Side-chain swaps in a minibinder against GMP synthase

The target is the glutamine amidotransferase type-1 domain of glutamine-hydrolyzing GMP synthase from Deinococcus radiodurans.

Target sequence: SIVILDFGSQFTRLITRRFRELGAYSVILPGTASLERIQQENPQGIVLSGGPSSVYDEGAPRPAPGVLDLNVPILGVCYGMQYLAHEAGGDVKRAGKREYGKADLTEYGGRLFEGIQGEFVAWMSHSDSVTQLPQGYQVVARTEHTPVTAIENNDTRRYGVQFHPEVVHTPKGGQMLANFLDICGVTRD

Starting binder sequence: SNPYEGLDPEELADFKDGKRHDDLFEELMFLLLYLQSYAKANPKKTARVKKRIKELTAELKKTKQYKKGKREGDKILEIARKFVEAAQ

A model of the two together, with the target as the first chain:
Amino acid sequence: SIVILDFGSQFTRLITRRFRELGAYSVILPGTASLERIQQENPQGIVLSGGPSSVYDEGAPRPAPGVLDLNVPILGVCYGMQYLAHEAGGDVKRAGKREYGKADLTEYGGRLFEGIQGEFVAWMSHSDSVTQLPQGYQVVARTEHTPVTAIENNDTRRYGVQFHPEVVHTPKGGQMLANFLDICGVTRD
Amino acid sequence: SNPYEGLDPEELADFKDGKRHDDLFEELMFLLLYLQSYAKANPKKTARVKKRIKELTAELKKTKQYKKGKREGDKILEIARKFVEAAQ
């Protein structure tokens, strides 16, 4: 199963719907759920949702201690990506240009995009951007205005996307989510 | 098993609010895609879709789940408004 940690995104539950369509079971827990509560689900992978916070906000939600140390793949979406980068020693700043709605990936690759070819359009609605990568991560996707649109660390199996793969305006988002399930070793359907 | 089993009234209300929020957003996003793709083909259906989008956004703002992420939600609904305005 996949545990989805909810940090307040309007789209968090759509991630569950996309996984169900792919034949995978997932459960949503509060983003601050304890390590013990998460481990009760025996997760094969974890998704960190988006949300309205900046990683620098006082009181910004964060996973409980120990959660990011679990030996399972983790995918951060929007805020979740920024949090992963920040916690690994990277830097997050307010984006100089905002991308709202449709954005075309000018380049993409890596494990999350395996087998995906051609145009990749994504839904963007972020104000902050990762500006310095933490050690061990690689940029695997870019747009004109968001140079760090997706990141991967294949040694720790940590992945991030700045866009929302769960919405219909990211037409190939389901393929990307299927690749994450494959990384997790999830038996589908 | 029954997903409602073992929930106290507040937990059940939160679950139902979340489900309603998600259903409203799913329909909203689908209708926005419809406008982008087909608005010119059927003006009467487009008018009904625009009306439904306005209803969905009003209902969505009432949910507790929307209010938790209002700053993000308002940005998304502004994008939705632009889609509606661009549909001709």

All structures and outcomes here come from computation, not from experiment.

In our computational screen, F15→W + K75→G is predicted to leave binding essentially unchanged. Binder position 15, in helix 1, has no lasting target contact with either ring, and glycine in helix 4 removes only a glancing touch on target S127. The starting design remains the parent, meaning the best design so far, on which each variant is built.

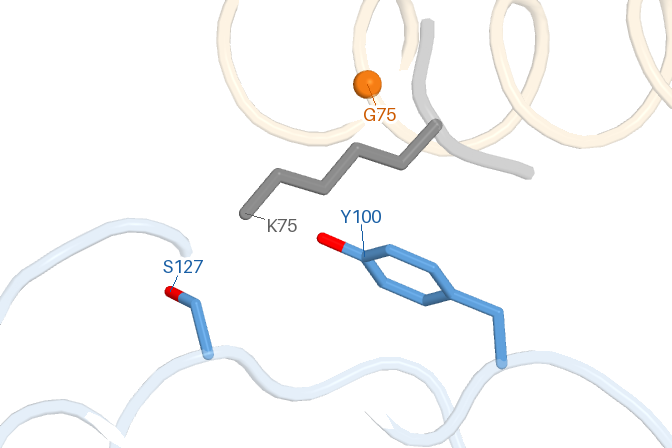
K75→G near target Y100 and S127, with the old side chain in gray, the new in orange and target residues in blue. Throughout, dashed lines are the polar contacts of just the one model drawn; the text follows the consensus of the predictions, so the two can differ.

When F15→D + Y66→Q is introduced into the parent, predicted binding declines. Binder Y66, in helix 3, lies against target Q10 and hydrogen-bonds to it through the backbone, whereas the variant cannot be placed reliably. Losing the tyrosine is the likelier cause, since F15 has no firm contact to lose, but the swaps are not separated.

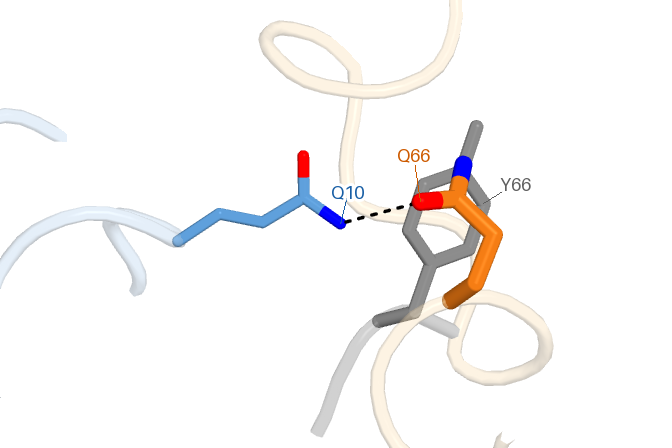
Y66→Q beside target Q10.

For H21→N + G69→D, the predicted outcome is a large loss of affinity. The parent hydrogen-bonds to target Q10 through both H21 in helix 1 and the backbone of loop residue G69. The variant has no dependable bound model. Asparagine may fall short of Q10, or aspartate may distort a turn that needs glycine's flexibility.

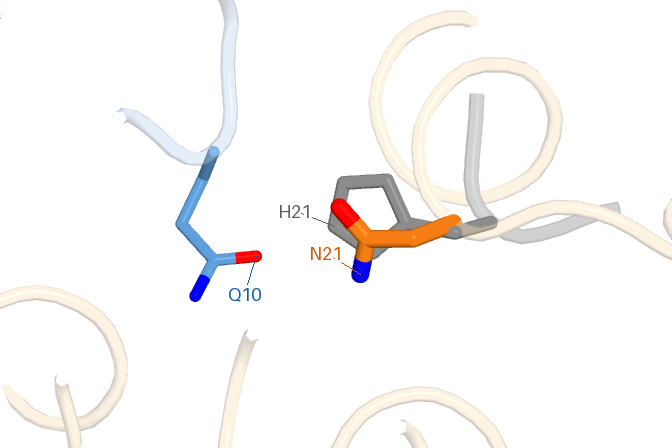
H21→N beside target Q10, with the variant overlaid on the parent's pose.

The Y66→L variant, modelled in complex with the target, is seemingly a much weaker binder. No convincing arrangement replaces the one in which tyrosine rests on target Q10. Leucine could offer the same backbone hydrogen bond, so the tyrosine side chain itself appears to matter, perhaps as a flat surface for the glutamine.

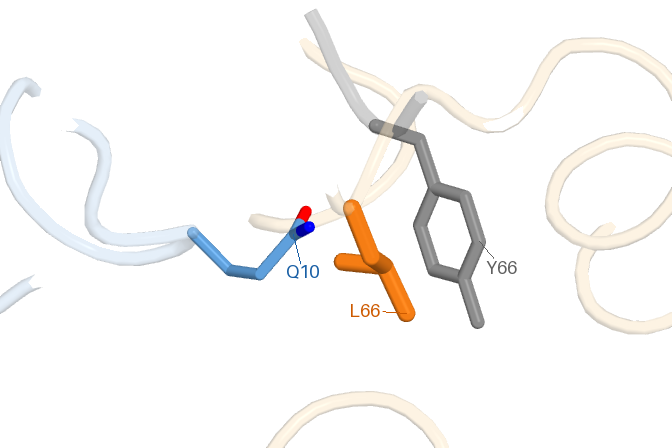
Y66→L beside target Q10, with the variant overlaid on the parent's pose.

The swap E72→R is predicted to weaken binding greatly. Binder E72, in helix 4, sits against target S9 and hydrogen-bonds to the backbone of target Q10; with arginine, the binder's placement becomes uncertain. A carboxylate can accept a hydrogen bond from a backbone amide, a role the longer, positive arginine presumably cannot fill.

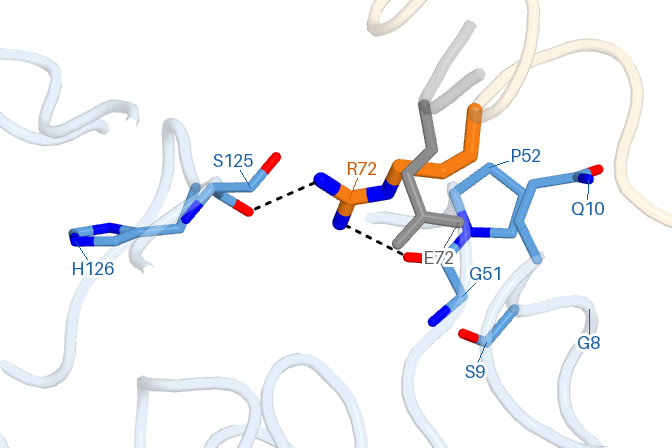
E72→R among target G8, S9, Q10, G51 and P52.

With R71→M in the parent, predicted binding holds steady. Binder R71, in helix 4, leans on target P52 and hydrogen-bonds to its backbone, while methionine only grazes it. Those contacts appear to contribute little, and the parent keeps R71.

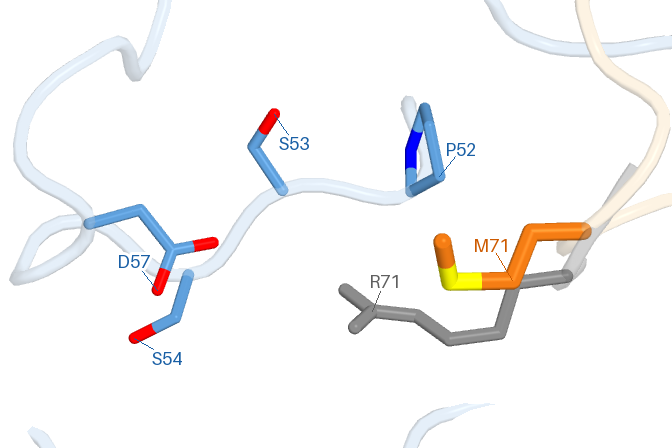
R71→M near target P52, S53, S54 and D57.

For K19→D, the prediction is a gain of affinity. Lysine at this helix 1 position just brushes target R17. Aspartate forms a salt bridge with target R13 and a backbone hydrogen bond to R17, and binder Q36 picks up a hydrogen bond to target H169. Replacing a positive charge with a negative one beside these arginines plausibly turns repulsion into attraction. This variant becomes the parent.

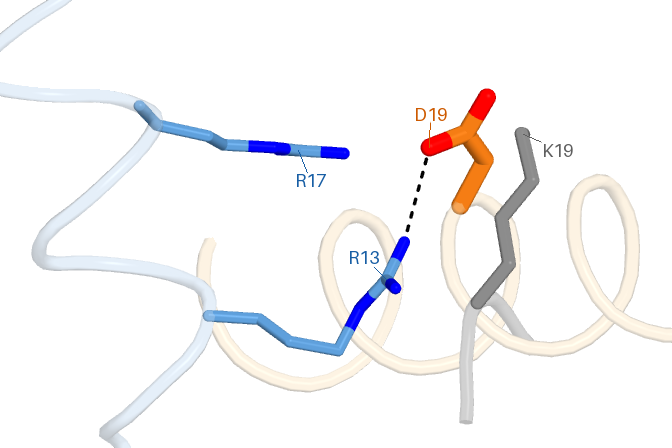
K19→D beside target R13 and R17.

Modelled with the target, the L32→I + Y66→R variant appears to be a weaker binder. In the parent, L32 in helix 1 only skims target H169, while Y66 holds target Q10. The variant's own contacts are too uncertain to read. Given the result for Y66→L, suspicion falls on the lost tyrosine, though β-branched isoleucine could also unsettle the helix.

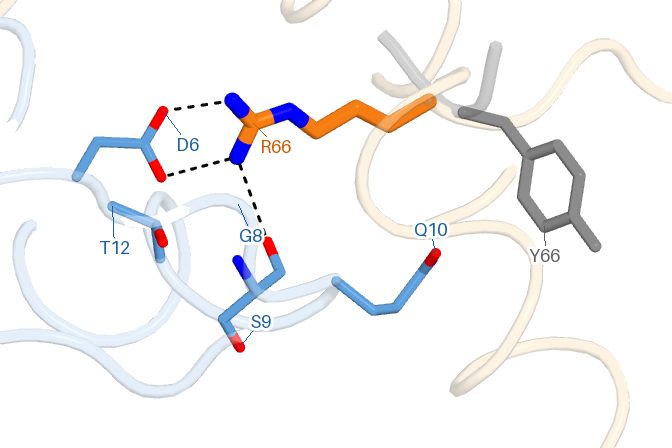
Y66→R near target D6, G8, S9, Q10 and T12.

In the screen, F15→E is predicted to strengthen binding. Binder F15 makes only marginal contact with target R13 in this parent, and glutamate turns that into a salt bridge. Although binder D19 and D22 already pair with R13, this basic patch seems to welcome more negative charge. The swap is carried forward.

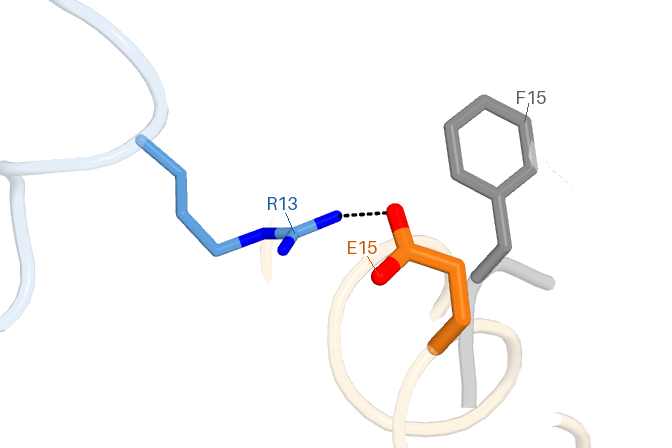
F15→E beside target R13.

When D19→M + D23→N + K70→A enters the parent, modelled binding declines. Methionine gives up the salt bridge to target R13, and asparagine reduces the one with target R17 to a hydrogen bond. Binder position 70, in helix 4, hardly reaches target Q10 with either side chain. Neutralizing the helix 1 acids probably explains the loss, though their shares are unknown.

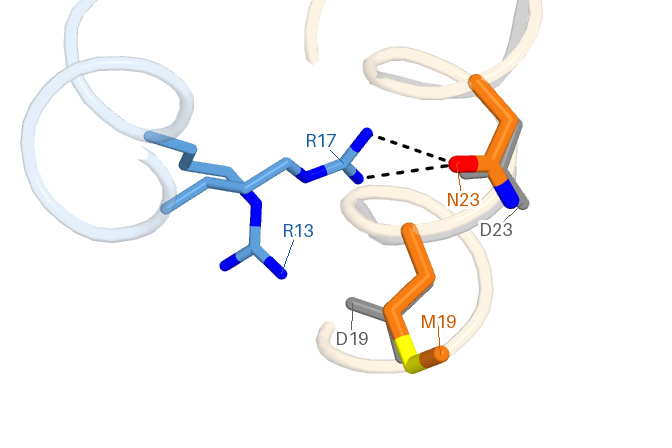
D19→M + D23→N beside target R13 and R17.

For F25→L + E72→D, the predicted outcome is a large gain of affinity. Leucine in helix 1 nestles against target Q10 and F11, as phenylalanine does. Aspartate keeps the hydrogen bond to the Q10 backbone and the packing on target S9 and P52, drops a hydrogen bond to S9 and adds packing on Q10. Binder F83 also regains contact with target W123. The smaller side chains may let the binder seat more closely, but neither can be credited alone. Both pass into the parent.

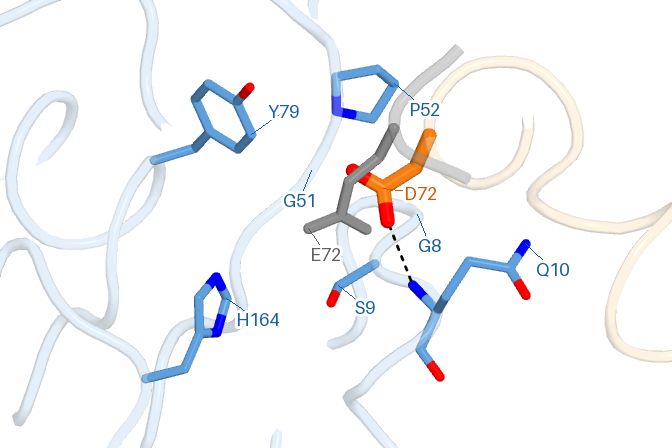
E72→D among target G8, S9, Q10, G51 and P52.

The D22→L + Y66→E + G69→S variant looks far weaker in the model. The parent's D22, in helix 1, lies against target R13, L14 and R17 and forms a salt bridge with R13, while its Y66 and G69 hold target Q10. No trustworthy complex emerges for the variant. The swaps remove an acid and alter the surroundings of Q10 together, so the damage could arise at either site.

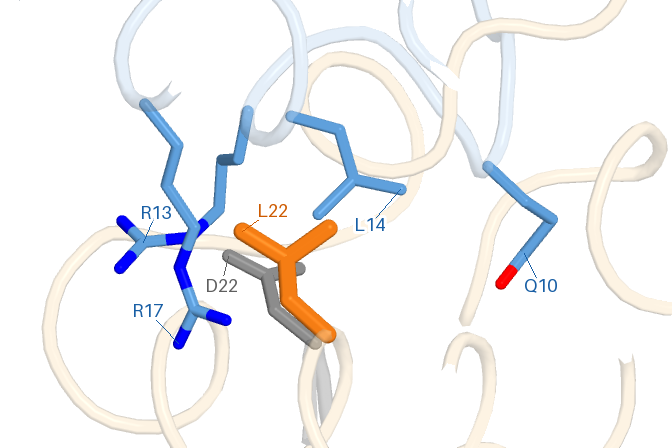
D22→L near target Q10, R13, L14 and R17, with the variant overlaid on the parent's pose.

The swap D72→T is predicted to weaken binding. Threonine still hydrogen-bonds to the target backbone at Q10, and now at G8, but its packing shifts from S9, Q10 and P52 to G51 and P52. Binder M29 gains contact with target V167, yet binder R71 loses a salt bridge to target D57 and binder K75 a hydrogen bond to the P52 backbone. Aspartate may be better at positioning this stretch of helix 4, and it stays.

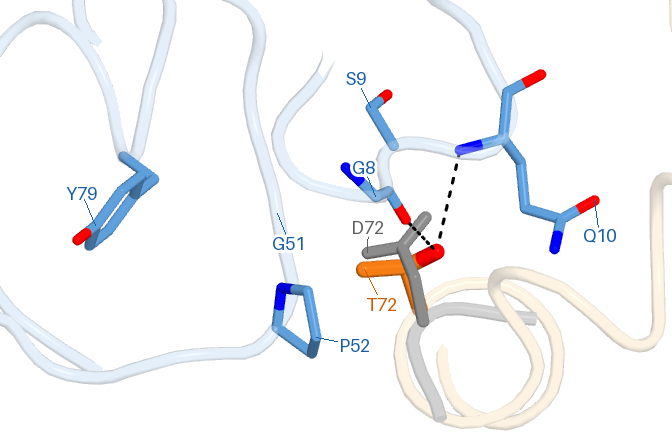
D72→T among target G8, S9, Q10, G51 and P52.

When R71→K is introduced, computed binding stays about level. Lysine still rests on target P52 but lacks arginine's hydrogen bond to that backbone and its salt bridge to target D57. As with methionine, the polar contacts look dispensable, which suggests that the lost D57 bridge alone does not explain D72→T. The parent is unchanged.

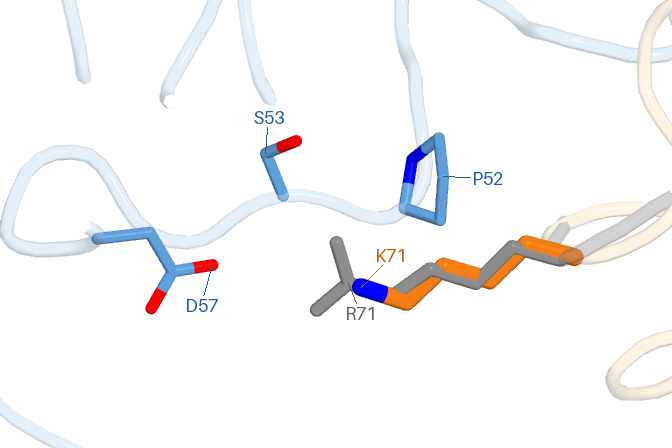
R71→K near target P52, S53 and D57.

For L25→E + E26→Y + F30→I, the prediction is a steep loss of affinity. Along the parent's helix 1, L25 covers target Q10 and F11, E26 touches target L14 and forms salt bridges with R17 and R18, and F30 grazes target V168 and H169. The variant finds no well-defined position. Burying a charge against F11 and removing the arginines' partner are both plausible causes.

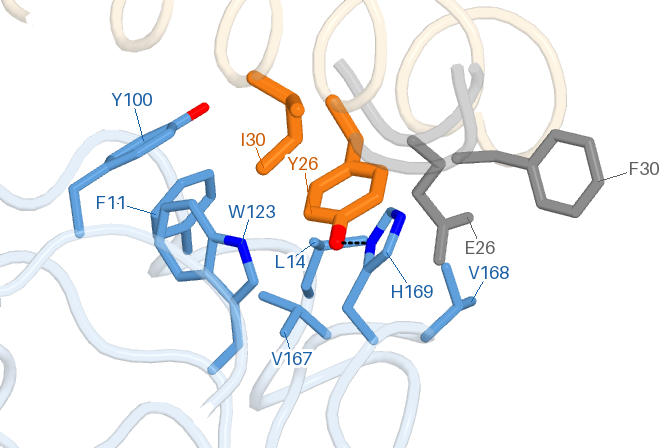
E26→Y + F30→I with target F11, L14, W123, V167, V168 and H169.

The F30→Y + L33→F + F83→I variant, modelled on the target, is seemingly a stronger binder. Tyrosine turns a faint touch on target V168 into real packing. Phenylalanine at 33, also in helix 1, stays against target H169 but loses a backbone hydrogen bond to it, and isoleucine in helix 4 keeps contact with target W123. Binder L25, M29 and L32 gain packing on target L14, V167 and W123, respectively. This suggests a snugger nonpolar fit that cannot be assigned to any one swap, and all three are kept.

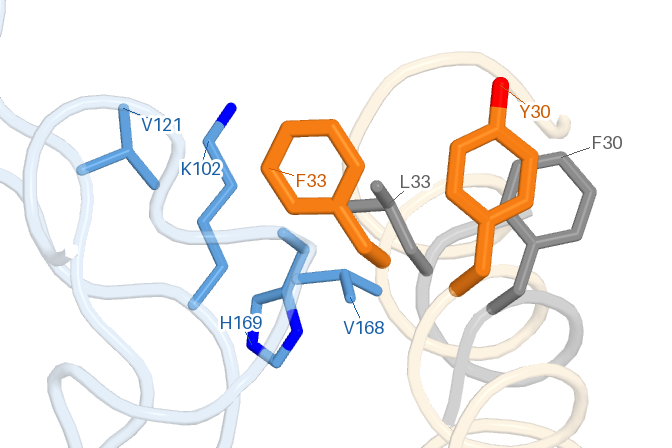
F30→Y + L33→F near target K102, V121, V168 and H169.

This last variant is the best overall and is predicted to bind far better than the start. It carries F15→E + K19→D + F25→L + F30→Y + L33→F + E72→D + F83→I.

Final binder sequence: SNPYEGLDPEELADEKDGDRHDDLLEELMYLLFYLQSYAKANPKKTARVKKRIKELTAELKKTKQYKKGKRDGDKILEIARKIVEAAQ

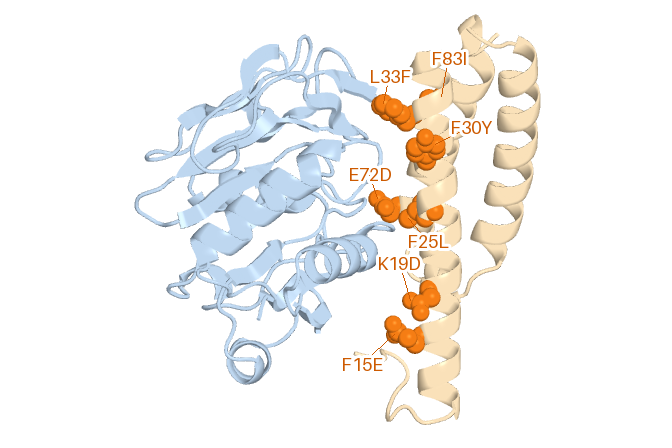
The whole final complex, with the target in pale blue, the binder in pale orange and side chains that differ from the start as orange spheres.

The predictions favor a binder that meets target R13, R17 and R18 with acids along helix 1: E15, D19, D22, D23 and E26. They also favor enclosing target Q10 with binder H21, Y66 and G69, plus a carboxylate at 72 to engage its backbone, best as aspartate alongside L25. The target surface formed by F11, L14, Y100, W123 and V167 to H169 suits hydrophobic or aromatic side chains, supplied here by binder L25, M29, Y30, L32, F33, I76, I79 and I83, although none is tested alone. Binder position 71 tolerates methionine or lysine.

The predictions argue against replacing binder Y66, putting arginine or threonine at 72, or leaving lysine at 19. On the weaker evidence of combined swaps, they also discourage neutralizing the helix 1 acids, changing H21 or G69, and placing a charge at 25.